Interviewer: The target is a DUF5082 domain-containing protein from Peribacillus asahii: MGEVLNVVFDSSLSSLYSKLAKKQDELRRLQEIIPELEQLYNDFAINALACLEPSLAADAWKGDIASDFDEFRNREVYDSYKQILDEQFPQLFLIIQSKIESLLEEIQALHKAIAAAEAAAREEKEAKALQGK

The starting binder is an antibody Fv: VH: DVQLQESGPSLVKPSQTLSLTCSVTGDSVRLSEWSWIRKFPGNRLEYMGYVDYRGSTDYNPSLKSRISITRDTSKNQYYLDLNSVTTEDTATYYCANKYLEYWGQGTLVTVSA VL: DIVLTQSPATLSVTPGNSVSLSCRASQSIYKILHWYQQKSHESPRLLIKFANKLESGIPSRFSGSGSGTDFTLSINSVETEDFGMYFCQQSLRLLFTFGGGTKLEIK

A model of the two together, with the target as the first chain:
């Protein structure tokens, strides 16, 4: 009975340590990309503003017809940027928020499981020492 | 039950190094991530920095190169060194895990001539 | 840096009444905002995670709400043991930042 529990706890501990390291690494990577995503959001916001300015070079377009066409295309590009900024980025950050919460809960649960498994292993070792072994 | 306990001097002279120890029981310093926080007179809290599960550190820019967080996994302890202190470093110092789920009791450190 | 602004700085209340404490972020932090209580001579205690999730062991008279930049901690029927400091804290960006605190005191 005690030997079976020791084998199970040893295997369980190794698995728990591996899971903890993996979840900590996932959370670290997630935290590291947040500044990158915020920079991307800002870049899209700047590019959306640029779509509102005339950008035709004289050698690329000529006359009022070119200006009217450029304004039409810039409007549609601007609307696409607005959808990214107002809809897609908020949805992305909701997913990030949910994942951060899940990872923190899993890490906390793993710490508790590891503490319990380590305590059980210590009790078994002490019980064997009392038997003169 | 995770318990954290700060220890170190309660009085440090200006220009010296403030050195604190956090002793951890009920969790492993090697397996977890650990931070230092301080509370100034007037109740302002500052996250000073942390050491992660790899042993890598990240520090509050306001502390620049004055701060060092290290650990000794064999003693299950981690440490704060804050160099070149001034009276503006007078605060209650807390150890805690990185995500601030559990905290030590806190230790008041006064920097005075 | 993400700045968290708490208001009011001090809130006087008679036990039994309800209060609300405000935390405003300088940019959206979605719901990645946590609330702590610190009583005299104690370390901070986590009350609420992710704006509205009550931590285990915290009385149900505490609740949180908000998203984006505006967050509220509510205490229904304040008890004498509730007096102390309350801090909000964000964990969207490392390194984490705290609000300036609200002192809840007996009127």

Where do they meet?

Designer: Along the target's helices, where hydrophobic L27, I34, F93 and L104 mix with polar Q24 and Q31 and acidic D25, E38 and E101. Target residues have no prefix, while H: and L: mark the binder's heavy and light chains, each numbered sequentially. All structures and effects on binding here are computed, not measured.

Interviewer: L:S91, in CDR-L3, makes a backbone hydrogen bond to Q31. Does L:S91->D reduce binding?

Designer: Yes, predicted binding falls sharply, and no reliable pose emerges. A carboxylate may be costly to bury here.

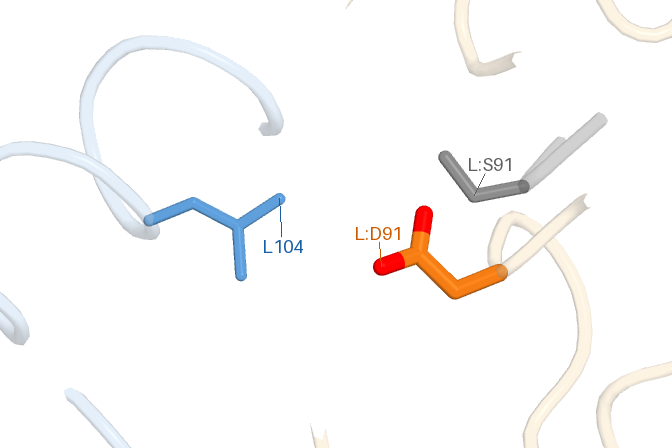
L:S91->D near L104, with the old side chain gray, the new one orange and the target blue. The close-ups each come from a single predicted structure, whose polar contacts are dashed; a bond that most other predictions lack is treated as absent in the text.

Interviewer: H:Y53 lies against Q24 and hydrogen-bonds to D25, L:Y30 touches F93, and L:F50 covers E101 and L104. Is binding better or worse with H:Y53->F + L:Y30->S + L:F50->Y?

Designer: Far worse, in the prediction, with no dependable structure. Losing the hydroxyl at D25 or the ring at F93 could matter, but the effects cannot be separated.

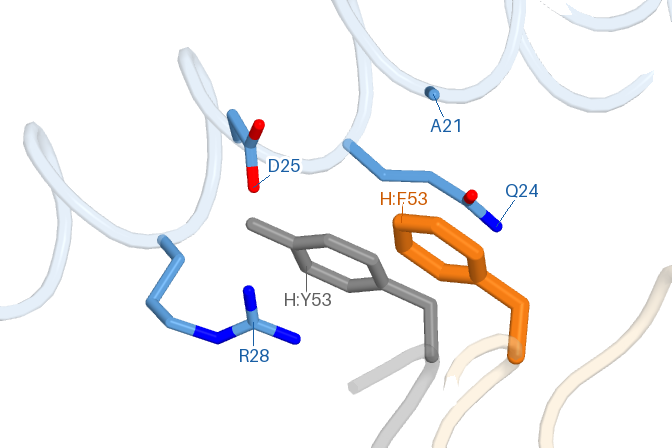
H:Y53->F with A21, Q24, D25 and R28.

Interviewer: H:G26 grazes A115, H:Y99 rests on L27 and L104, and L:L94 meets Q31. With H:G26->D + H:Y99->D + L:L94->V, is binding tightened or loosened?

Designer: Greatly loosened, by the look of the prediction, and the pose is uncertain. My main suspect is the charge replacing a CDR-H3 ring against two leucines.

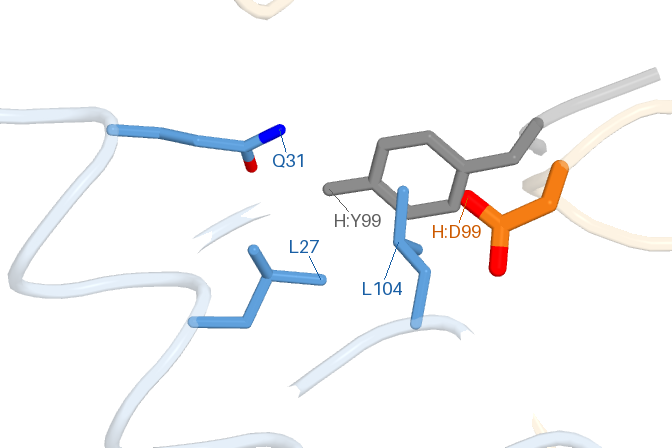
H:Y99->D with L27, Q31 and L104.

Interviewer: Would H:Y53->W alone, at the CDR-H2 contact with Q24 and D25, be expected to raise or lower binding?

Designer: Lower it, most likely by a lot. No convincing pose remains. Tryptophan may be too bulky to keep the bond to D25.

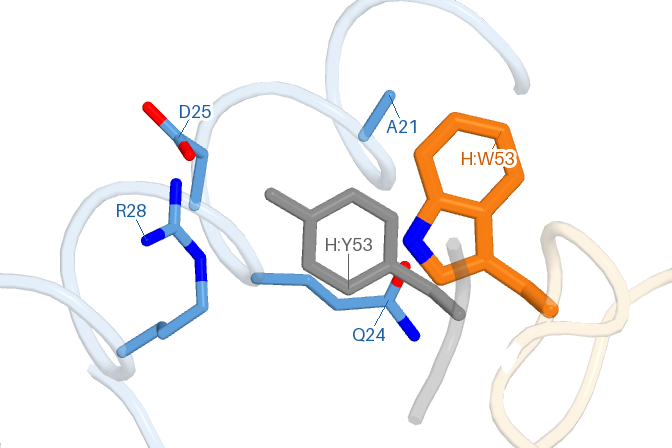
H:Y53->W with A21, Q24, D25 and R28.

Interviewer: H:E101, in CDR-H3, only brushes Q108. Does binding survive H:E101->Y intact?

Designer: Yes, and it is predicted to improve, so this candidate becomes the parent sequence. The tyrosine lies on Q108 and hydrogen-bonds to the L104 backbone. H:D27 gains bonds to Y17 and H111, while H:S32 loses its bond to H111 and L:K31 releases Q97. Either the new contacts or the removal of an acid could explain the gain.

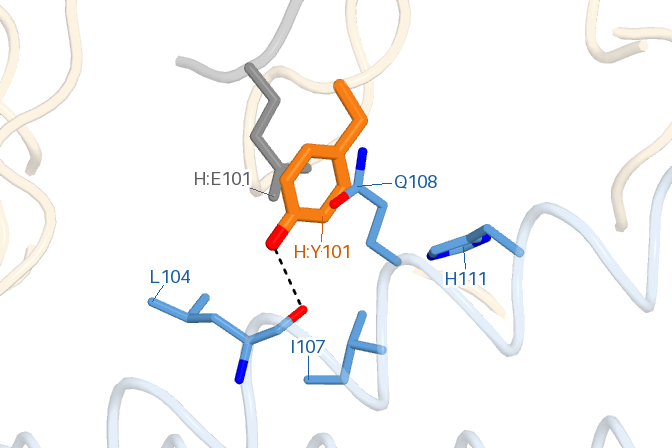
H:E101->Y with L104, I107, Q108 and H111.

Interviewer: H:Y53 still meets Q24 and D25, H:K98 has no lasting contact, and L:Y30 touches F93 and Q97. Does H:Y53->H + H:K98->A + L:Y30->K make the association less stable?

Designer: No, the modelled association becomes more stable, and all three carry forward. Histidine keeps the D25 bond and adds A21, while H:A98 stays out of contact. L:K30 lies along Q97 and S98 and takes over the E101 salt bridge from L:K53. H:R54 also leaves the like-charged R28 to pair with D25. Better charge matching plausibly helps, though no substitution is isolated.

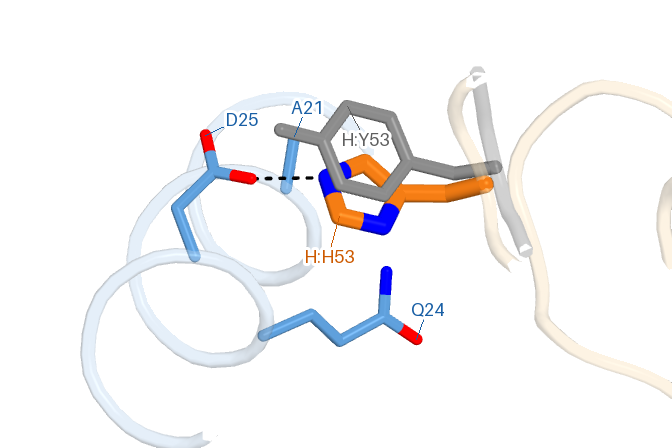
H:Y53->H with A21, Q24 and D25.

Interviewer: H:Y101 now touches Q108 and H111, L:F50 covers E101, L104 and E105, and L:R93 meets I34 and pairs with E38. Tell me whether H:Y101->W + L:F50->Y + L:R93->H binds better or worse than the parent sequence.

Designer: Much worse, as computed. Tryptophan adds I107, but L:Y50 drops E105, L:H93 makes only a hydrogen bond to E38, and CDR-H1 loses contacts with Y17. Those losses may outweigh the extra packing.

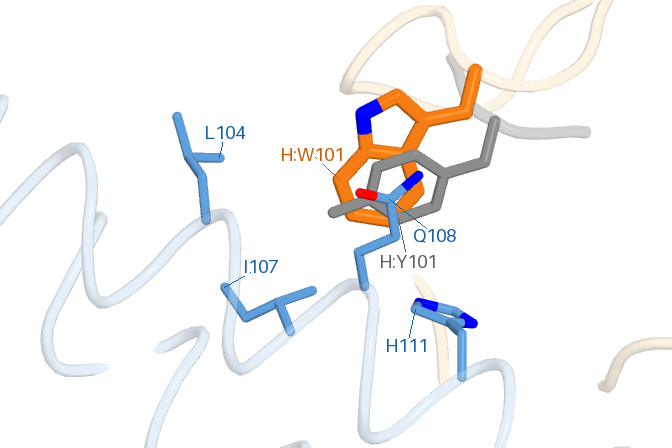
H:Y101->W with L104, I107, Q108 and H111.

Interviewer: H:E33 touches Q24, H:R54 pairs with D25, and L:E55 hydrogen-bonds to Q108. Does H:E33->D + H:R54->Y + L:E55->D tighten or loosen binding?

Designer: It loosens predicted binding. H:D33 gains a salt bridge to R28 and L:D55 keeps Q108, but H:Y54 offers D25 a hydrogen bond and packing in place of a charge. D25 may prefer a positive partner, though the contacts do not settle it.

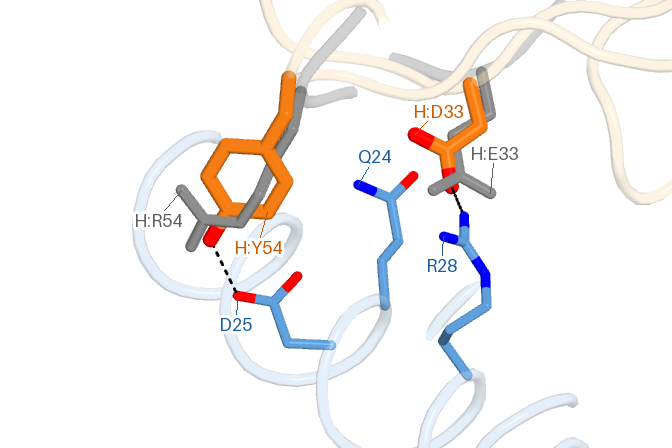
H:E33->D + H:R54->Y with Q24, D25 and R28.

Interviewer: L:I32, in CDR-L1, sits against Q97, I100 and E101. Would L:I32->F be expected to raise or lower binding?

Designer: Lower it, most likely. The ring touches the same residues, but the E101 salt bridge passes from L:K30 back to L:K53, and H:Y101 leaves H111. In this pose, the extra bulk seems to disturb its neighbours.

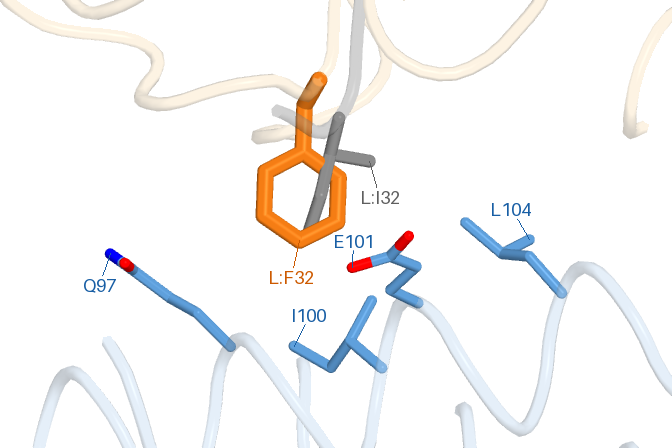
L:I32->F with Q97, I100, E101 and L104.

Interviewer: H:R54 and L:K30 pair with D25 and E101 respectively, and H:Y99 contacts L27, L104, I107 and H111. Does binding survive H:R54->S + H:Y99->F + L:K30->T intact?

Designer: No, it is predicted to weaken greatly. Serine loses touch with the target, threonine keeps only Q97, and phenylalanine holds just the leucines. Removing both salt bridges probably contributes.

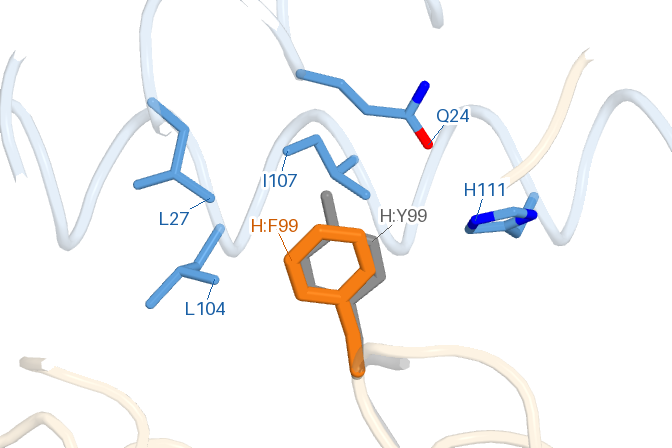
H:Y99->F with Q24, L27, L104, I107 and H111.

Interviewer: H:R30 has no steady partner, H:S32 skims Y17, L20, Q24 and H111, and H:H53 meets A21, Q24 and D25. Does H:R30->D + H:S32->H + H:H53->R destabilize the association?

Designer: Yes, the modelled association becomes less stable. H:D30 stays free, H:H32 bonds to H111, and H:R53 pairs with D25 but leaves Q24. CDR-H1 loses contacts with Y17, and H:D27 ends up near the like-charged E118, which may cost more than the new bonds return.

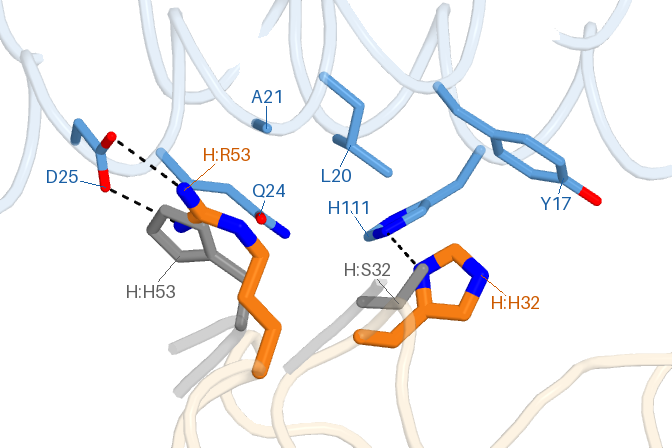
H:S32->H + H:H53->R with Y17, A21, Q24, D25 and H111.

Interviewer: H:G26 brushes I114, A115 and E118, H:R30 is still free, and L:I29 grazes Q97. Does H:G26->R + H:R30->K + L:I29->A reduce binding?

Designer: No, predicted binding holds, and the parent sequence stays. H:R26 lies across A115, E118 and A119, while the other two have no steady contact. The added packing may be offset by losses such as the bond from H:D27 to Y17.

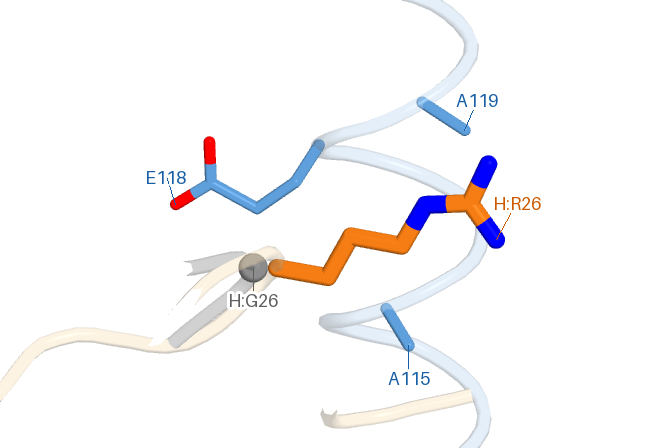
H:G26->R with A115, E118 and A119.

Interviewer: L:K31 hardly reaches E101. Does L:K31->R leave binding better or worse?

Designer: Neither; computed binding looks about equal, so it is not kept. Arginine forms a salt bridge with E101, perhaps a redundant one, since L:K30 already pairs with that acid.

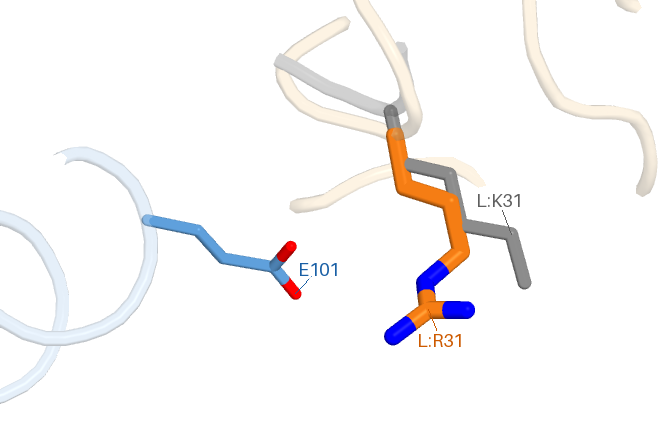
L:K31->R with E101.

Interviewer: H:G26 skirts A115, H:Y101 rests on Q108 and H111, and L:F96 brushes Q31. With H:G26->I + H:Y101->P + L:F96->V, is binding tightened or loosened?

Designer: Seemingly neither, as modelled, so the parent sequence stands. Isoleucine touches A115, proline keeps Q108, and valine makes no lasting contact. The H:Y101 ring looks dispensable, although new contacts, including H:V2 on H111, may compensate.

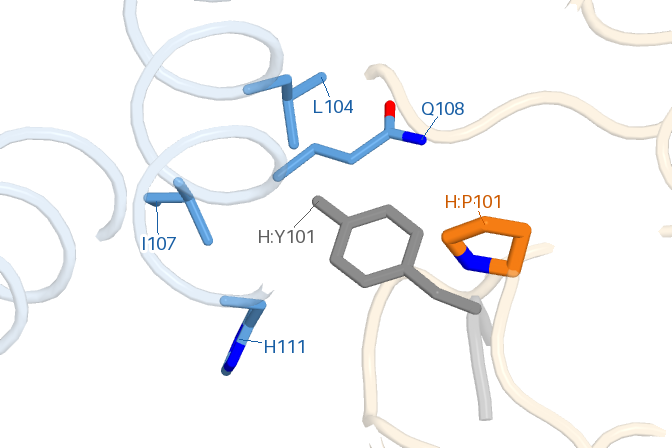
H:Y101->P with L104, I107, Q108 and H111.

Interviewer: H:S32 only skims the target, L:K30 meets Q97, S98 and E101, and L:I32 touches Q97, I100 and E101. Would H:S32->G + L:K30->R + L:I32->F be expected to raise or lower binding?

Designer: Raise it, most likely, and this candidate becomes the parent sequence. The pose shifts: L:R30 pairs with E38 and lies against Y41 and F93, L:F32 meets I34 and Q97, and H:G32 grazes Q24 and H111. L:I32->F is unfavorable alone, so its accompanying substitutions may allow a pose that accommodates the ring.

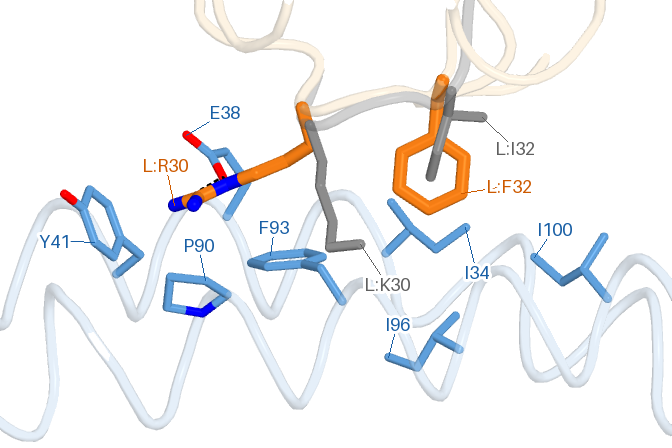
L:K30->R + L:I32->F with I34, E38, Y41 and F93, the old binder overlaid on the new pose.

Interviewer: H:Y101 now rests on L104. Does binding survive H:Y101->I intact?

Designer: Yes, intact in the prediction, though the parent sequence keeps tyrosine. Isoleucine scarcely reaches L104. Together with the proline candidate, this suggests that the earlier gain here owes more to removing glutamate than to adding a ring.

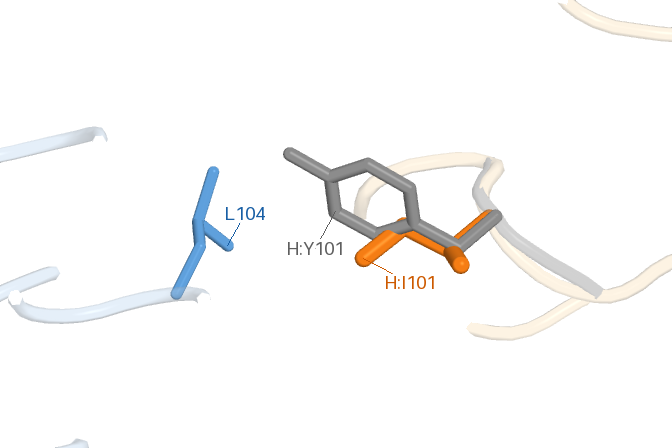
H:Y101->I with L104.

Interviewer: L:R30 engages E38, Y41 and F93. Does L:R30->Y, restoring the starting residue, make the association less stable?

Designer: Yes, the computed association is less stable. Tyrosine keeps only F93, and L:L92 and L:F96 lose contacts with Q31. L:Q27 and L:R93 pick up E38, apparently without making up the difference. Arginine probably suits this spot by supplying both charge and packing.

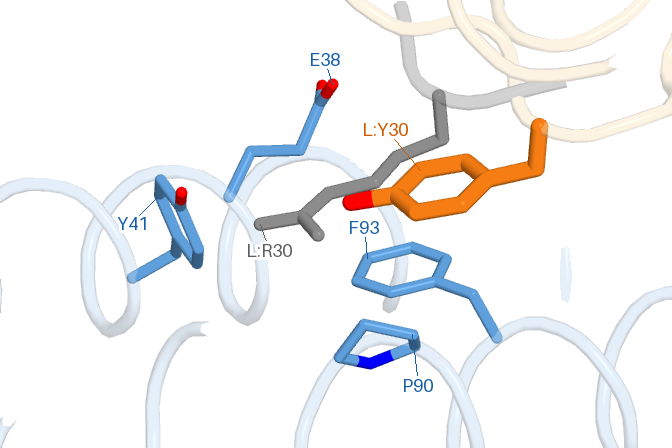
L:R30->Y with E38, Y41, P90 and F93.

Interviewer: Which candidate comes out best overall?

Designer: The one carrying H:S32->G + H:Y53->H + H:K98->A + H:E101->Y + L:Y30->R + L:I32->F. Its modelled interface is confident, and it is predicted to bind far better than the start: VH: DVQLQESGPSLVKPSQTLSLTCSVTGDSVRLGEWSWIRKFPGNRLEYMGYVDHRGSTDYNPSLKSRISITRDTSKNQYYLDLNSVTTEDTATYYCANAYLYYWGQGTLVTVSA VL: DIVLTQSPATLSVTPGNSVSLSCRASQSIRKFLHWYQQKSHESPRLLIKFANKLESGIPSRFSGSGSGTDFTLSINSVETEDFGMYFCQQSLRLLFTFGGGTKLEIK

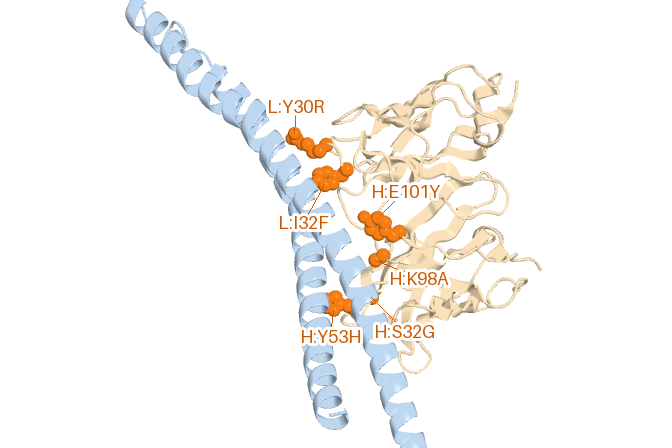
The whole final complex, with the target pale blue, the binder pale orange and side chains that differ from the start as orange spheres.

Interviewer: What does this target want from a binder?

Designer: The predictions favor a positive partner for each of three acids: H:R54 for D25, L:R30 for E38 and L:K53 for E101. Only L:R30 has support from a single substitution. H:E33 likewise answers the basic R28.

They also favor aromatic packing, with H:Y99 on L27 and L104, L:F50 on Q97, I100 and E101, and L:F32 on I34 when H:G32 and L:R30 accompany it. A compact hydrogen-bonding ring, H:H53, suits Q24 and D25, and the backbone at L:S91 and L:L92 holds Q31. Several uncharged side chains appear acceptable at H:101.

The predictions argue against acids at L:91 and H:101, probably at H:99 too, and against tryptophan at H:53. They give no reward for a second salt bridge to E101, and they favor judging each added contact by what it displaces.